The target was the terminase small subunit: MARAPKPPVYLNAIAAEQWKSKAKLLNERDDLSPADWNNLELYCVNYAIYRKAIEDIERRGFAVEGSRGAATSNPSLKAKADAEKIMIKMSSLLGFDPVSRRRNPVETEAEDELDRL

The starting binder had this sequence: GLTKKEYEAKLKELKAEFVKNLTKALKELKKLWKKVDSKEDKEKAIEAFKKTRSKIDNDFENAVAIALALYKAN

Modelled complex:
Amino acid sequence: MARAPKPPVYLNAIAAEQWKSKAKLLNERDDLSPADWNNLELYCVNYAIYRKAIEDIERRGFAVEGSRGAATSNPSLKAKADAEKIMIKMSSLLGFDPVSRRRNPVETEAEDELDRL
Amino acid sequence: GLTKKEYEAKLKELKAEFVKNLTKALKELKKLWKKVDSKEDKEKAIEAFKKTRSKIDNDFENAVAIALALYKAN
């Protein structure tokens, strides 16, 4: 089995760690295809955007000064939501979301049991 | 309305187009990232990707919603 590709250099440290974690899981699968690495890259670039947006919301809150000086919605709210939508879709294509993990019921069942407690 | 078979074929087509368009947007981001030196210009490359990605996702979701509505109308 070939080694997983290194994290793309444009990813920040948090996204690079996400790449390393998900790449390990992806590389252990029997049905790996070349498209999976492209989908992982799409996931991780949006993860980087998502995490930066969260940091900005934590710092500045939900309303910020707009270009005209009046309060306006923090643009990171939309950036977070938009990135999250792509992450969910790419996670599904990669088989990392809860629906896709139902094809791997041992992992899903353990998570469900913990949720019931 | 769409039959179940037609709906599944349409979803497959829409998913393929979605990934194709996102991959093209990602390639443009990577090309610009390598070309520019400043943090400000790299941030502009990310902002352009965000806009293109969001349009692609909105177009995809709208097309899926239409296809689903046509299937559910039966």

Every structure here, and every gain, loss or tie, was a computational estimate rather than a measurement.

The first mutant carried Leu22Asp, in the binder's first helix, and its predicted binding was far weaker than that of the starting design, our incumbent. Leucine had rested against the target's Leu42 and Ile86; with aspartate, the binder could not be reliably placed. Burying a charge between those hydrophobic side chains was probably too costly.

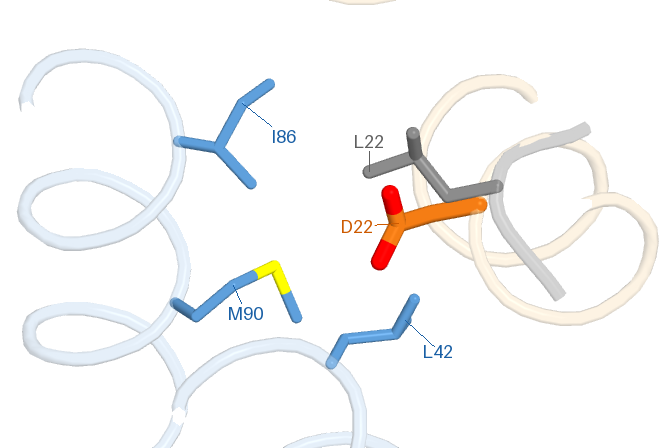
Leu22Asp laid onto the earlier pose, with the old side chain in gray, the new one in orange, and target Leu42, Ile86 and Met90 in blue. Only one of the repeated predictions is pictured each time, with dashes for its possible hydrogen bonds; the description keeps to bonds found in a majority of the models.

Next came Arg53Tyr with Phe60Trp, both in the second helix. Against the incumbent, this mutant ranked far lower for predicted binding. Arginine had hydrogen-bonded to target Asn46 and lain against Asp82 and Ile86, while phenylalanine had met target Lys89. No dependable pose emerged. The bulky rings may have crowded the interface, but neither could be blamed alone.

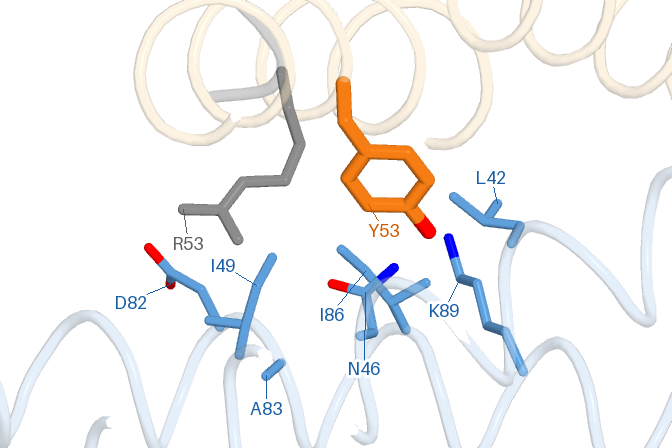
Arg53Tyr among target residues including Asn46, Asp82 and Ile86.

The computed effect of Glu61Gln, in the second helix, was a large reduction in binding relative to the incumbent. Glutamate had formed salt bridges with the target's Lys85 and Lys89, and the mutant found no convincing position. Since glutamine is similar in size but neutral, the missing charge was the likely cause.

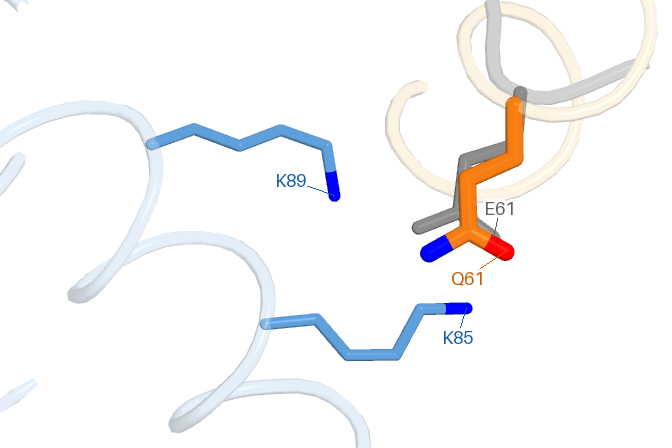
Glu61Gln laid onto the earlier pose, beside target Lys85 and Lys89.

With Leu26Val and Arg53Lys in place, one in each helix, the binder was predicted to fall far short of the incumbent. Leucine had leaned on target Glu41 and Leu42, and the mutant's pose was too uncertain to read. Valine has less reach, and lysine fewer ways to hydrogen-bond than arginine, so either might have contributed.

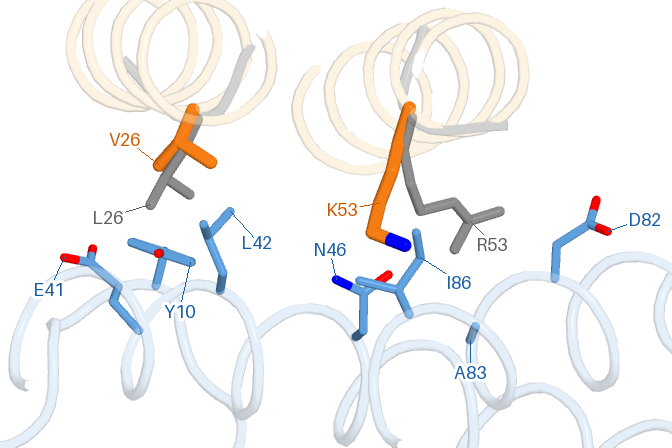
Leu26Val and Arg53Lys laid onto the earlier pose, near target Glu41, Leu42, Asn46 and Asp82.

Leu26Val was then paired with Asn58Asp, in the second helix. The prediction: a severe impairment, again without a trustworthy pose. The binder's Asn58 had only grazed target Lys85. Suspicion fell on the shared valine, which is short and less suited to helices than leucine, although it was never tested alone.

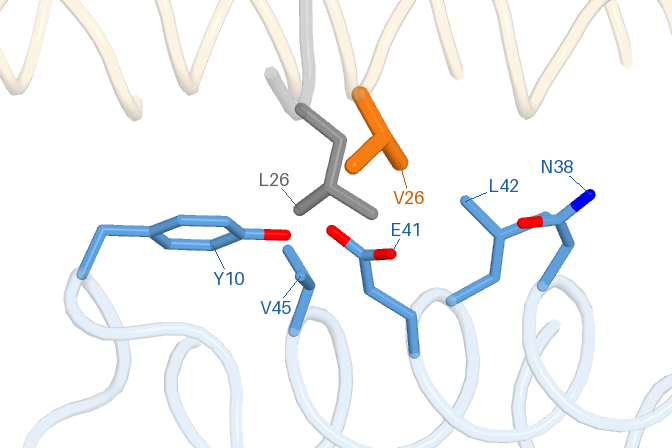
Leu26Val with target Tyr10, Asn38, Glu41, Leu42 and Val45.

For Arg53Ile, modelled binding was stronger than for the incumbent. The hydrogen bond to target Asn46 disappeared, and isoleucine only brushed that residue and Ile86, while the binder's Ser54 gained a hydrogen bond to target Lys78. Perhaps a long, positive side chain had cost more than it contributed on this partly hydrophobic, lysine-lined surface. This mutant became the incumbent.

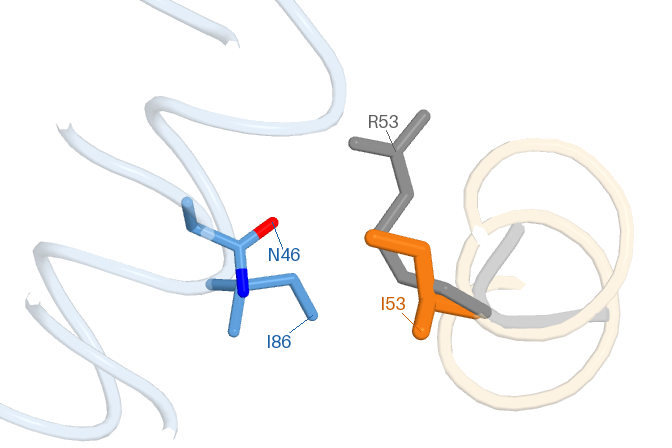
Arg53Ile near target Asn46 and Ile86, with the old binder laid onto the new pose.

Benchmarked against that new incumbent, Glu8Lys, early in the first helix, ranked about equally for predicted binding. Glutamate had made no lasting contact, whereas lysine formed a salt bridge with target Glu107. Exposed ion pairs often earn little in competition with water, which may explain the tie. The substitution was not kept.

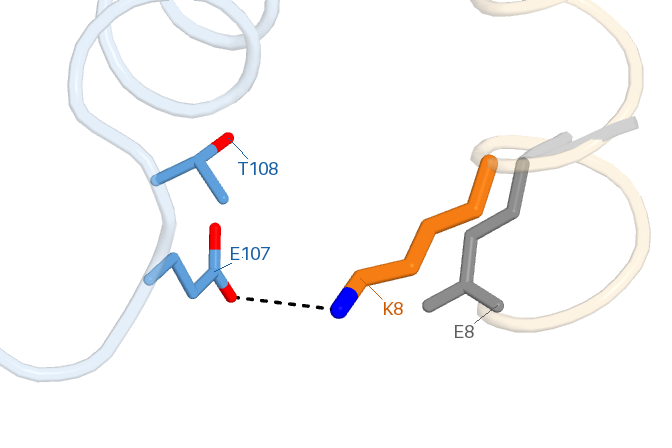
Glu8Lys with target Glu107 and Thr108.

The joint effect of Lys50Ala and Ile53Ala, in the second helix, was a predicted improvement in binding. Ala50 retained lysine's contact with target Ile49, and Ala53 just skimmed target Ile86. Elsewhere, the binder's Leu29, Ile46 and Ser54 settled against the target's Tyr10, Ile49 and Asp82, respectively. Its Leu22 lost touch with target Ile86, its Lys30 stopped packing against target Glu41, and the hydrogen bond to target Lys78 vanished. Small, helix-friendly side chains plausibly let the binder seat itself better, though neither earned separate credit. Both were carried forward in the new incumbent.

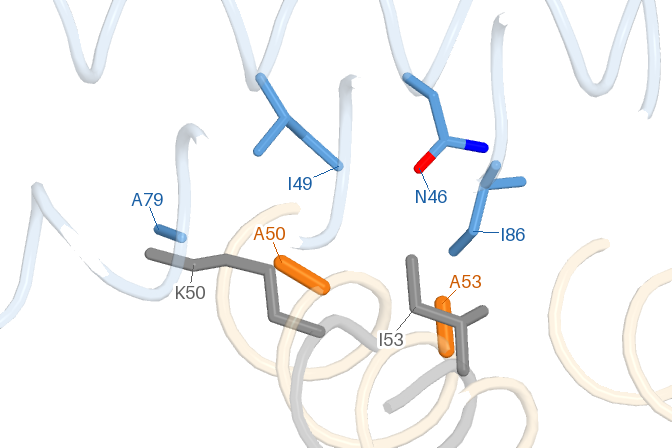
Lys50Ala and Ile53Ala with target Asn46, Ile49, Ala79 and Ile86.

With Glu61Asp in place, the binder was expected to match the incumbent, which therefore stayed. Aspartate gave up some packing but preserved the salt bridges to target Lys85 and Lys89, and the binder's Asp57 added packing against the former. Together with the earlier glutamine, this suggested that charge mattered more than length here.

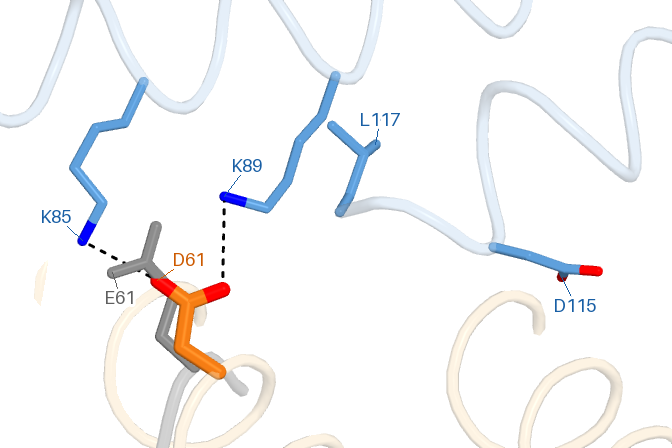
Glu61Asp with target Lys85, Lys89, Asp115 and Leu117.

Then came Glu43Tyr with Phe49Leu, both in the second helix: a predicted impairment. Tyrosine lay against target Lys52, which glutamate had scarcely reached. Phenylalanine, however, had spanned target Val45 and Ile49, and leucine held only Val45. Poorer coverage of that hydrophobic patch was a reasonable explanation, though the pairing left it unproven.

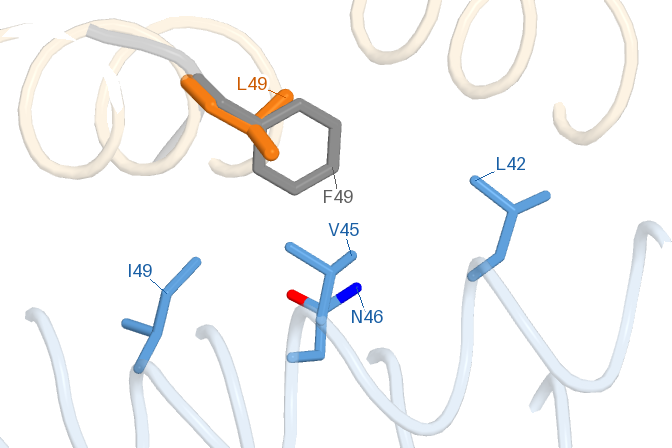
Phe49Leu facing target Leu42, Val45, Asn46 and Ile49.

Computed binding for the mutant with Leu29Gln and Glu43Asp, one in each helix, was far weaker than for the incumbent. Leucine's packing against target Tyr10 was lost, as was glutamate's faint contact with target Lys52. Neither replacement found a steady partner, and the binder shifted position. I would suspect the polar glutamine, since it removed the more substantial contact, but the effects were not separated.

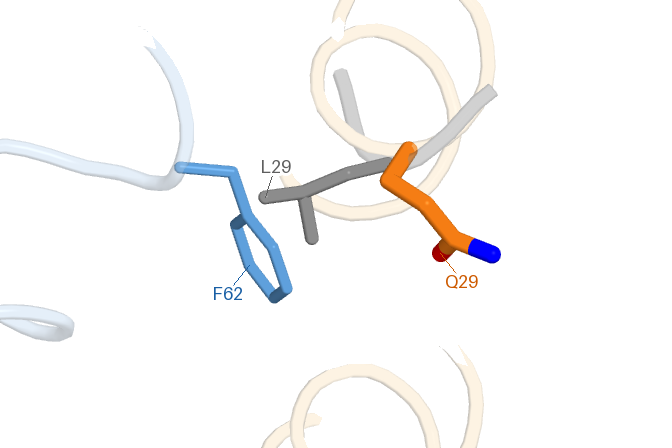
Leu29Gln and target Phe62, with the old binder laid onto the new pose.

Set against the incumbent, Phe60Tyr, in the second helix, ranked about the same for predicted binding and was left behind. Either ring rested on target Lys89, and the binder's Lys15 picked up a contact with target Leu93. The added hydroxyl was apparently tolerated, leaving an aromatic face for the lysine to lie along.

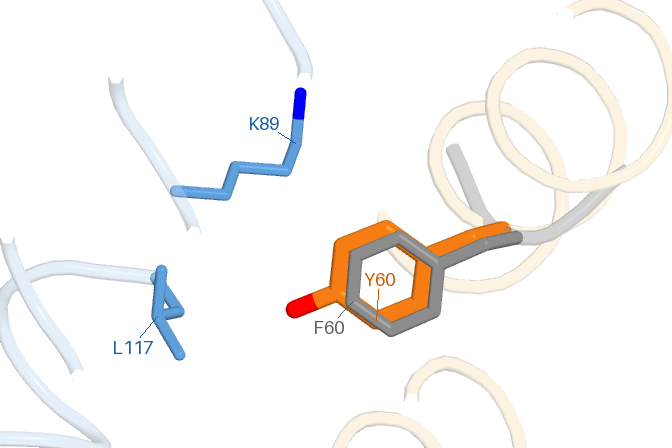
Phe60Tyr beside target Lys89 and Leu117.

The modelled effect of Phe49Ile, judged against the incumbent, was a reduction in binding. Isoleucine hardly reached target Val45 and Ile49, both of which the ring had covered, and a new contact between binder Leu26 and target Tyr10 did not compensate. This time the position was changed alone, and the result suggested that it needed phenylalanine's reach as well as its hydrophobicity.

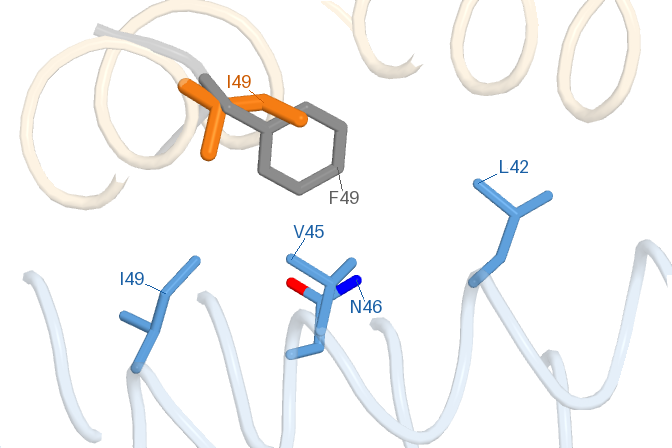
Phe49Ile facing target Leu42, Val45, Asn46 and Ile49.

With Ala50Ser in the second helix, the binder was predicted to draw level with the incumbent. Serine sat against target Ile49 just as alanine had, so there seemed to be room for a small hydroxyl but no reward for it. Alanine stayed.

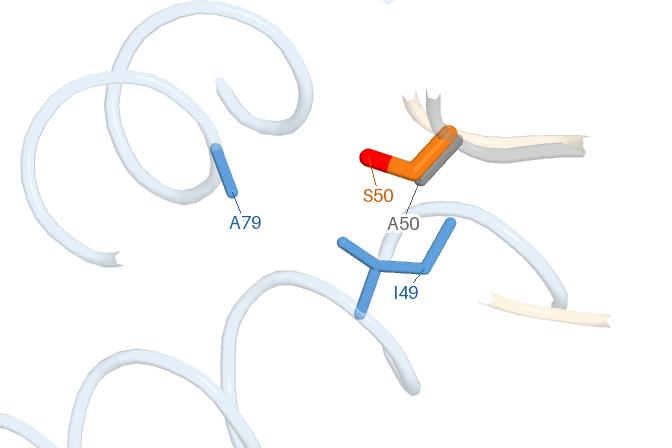
Ala50Ser near target Ile49 and Ala79.

For Phe18Pro, in the first helix, the forecast was a large impairment. The ring had lain against target Lys89, while proline made no stable contact. The binder's Asp57 and Glu61 also lost their salt bridges to target Lys85, although its Thr23 gained packing against target Asn38. Proline cannot donate a backbone hydrogen bond, so a distorted helix may have spread the damage.

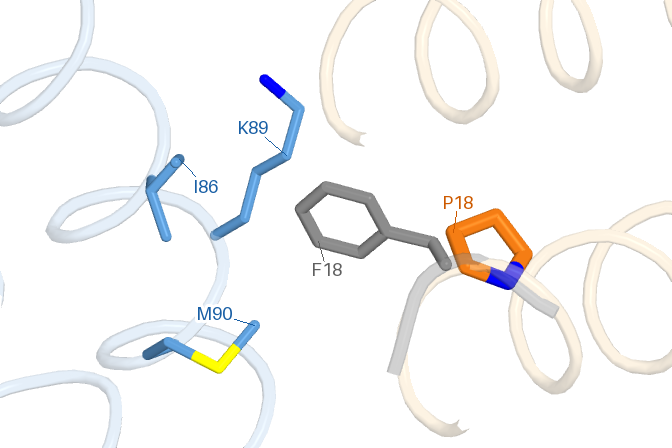
Phe18Pro with target Ile86, Lys89 and Met90.

Predicted binding for Thr23Leu, also in the first helix, was level with the incumbent's. Threonine's hydrogen bond to target Asn38 gave way to leucine's packing against that residue and Leu42. One kind of interaction seemingly paid for the other, and threonine was retained.

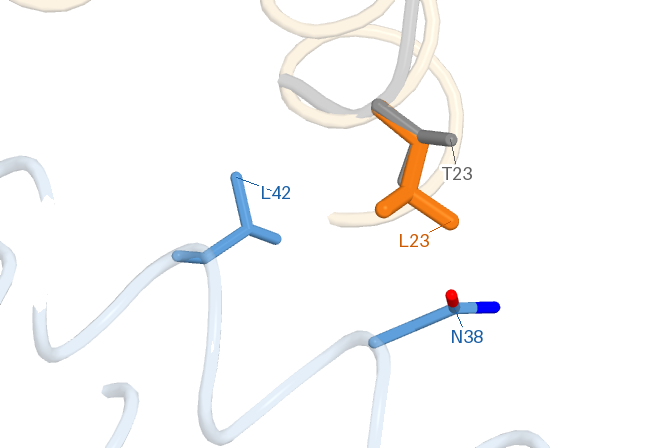
Thr23Leu beside target Asn38 and Leu42.

Compared with the incumbent, Trp33Ala, late in the first helix, ranked about equally for computed binding and was not adopted. Tryptophan had covered Val9 and Tyr10 in a target loop, and alanine reached only Tyr10. The binder's Lys30 moved its packing from that tyrosine to target Glu41, while binder Lys42 and Ile46 both gained contact with the tyrosine. That rearrangement may have offset the missing ring.

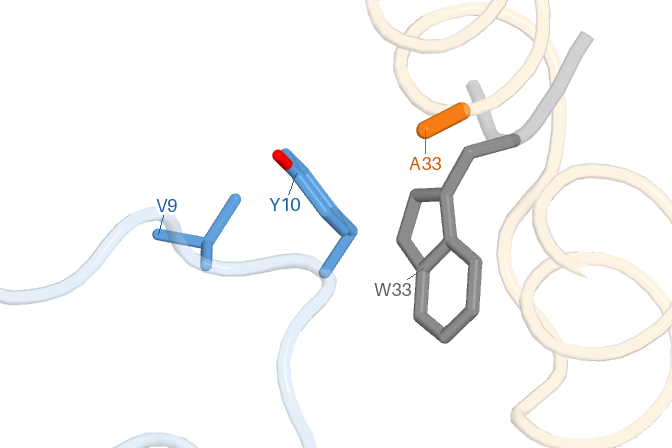
Trp33Ala with target Val9 and Tyr10.

The best design overall was thus the one with Lys50Ala and Arg53Ala, the latter reached by way of isoleucine. It ranked far above the start for predicted binding, and its interface was modelled with confidence.

Its sequence was: GLTKKEYEAKLKELKAEFVKNLTKALKELKKLWKKVDSKEDKEKAIEAFAKTASKIDNDFENAVAIALALYKAN

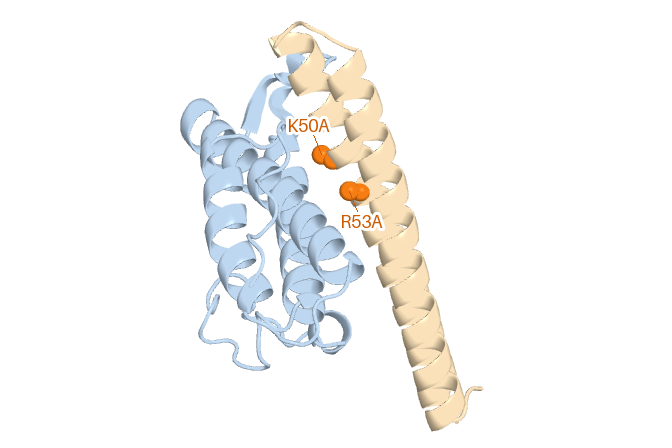
The final complex, with the target in pale blue, the binder in pale orange, and the side chains from Lys50Ala and Arg53Ala as orange spheres.

So what did this target want from a binder? The predictions favored a hydrophobic center, with binder Leu22 and Leu26 against target Leu42, and the ring of binder Phe49 across target Val45 and Ile49. At one edge, binder Leu29 met target Tyr10, though its importance, like that of Leu26, was inferred only from paired substitutions. At the other, target Lys85 and Lys89 were matched by acidic side chains at binder positions 57 and 61, with aromatic rings at 18 and 60 also meeting Lys89. Small, uncharged residues were favored together at binder positions 50 and 53, while positions 8, 23 and 33 tolerated the changes tried.

Within the binder, the predictions argued against a negative charge at 22, a proline at 18, a smaller aliphatic residue at 49, the loss of the acid at 61, and keeping arginine at 53, despite the contacts it made.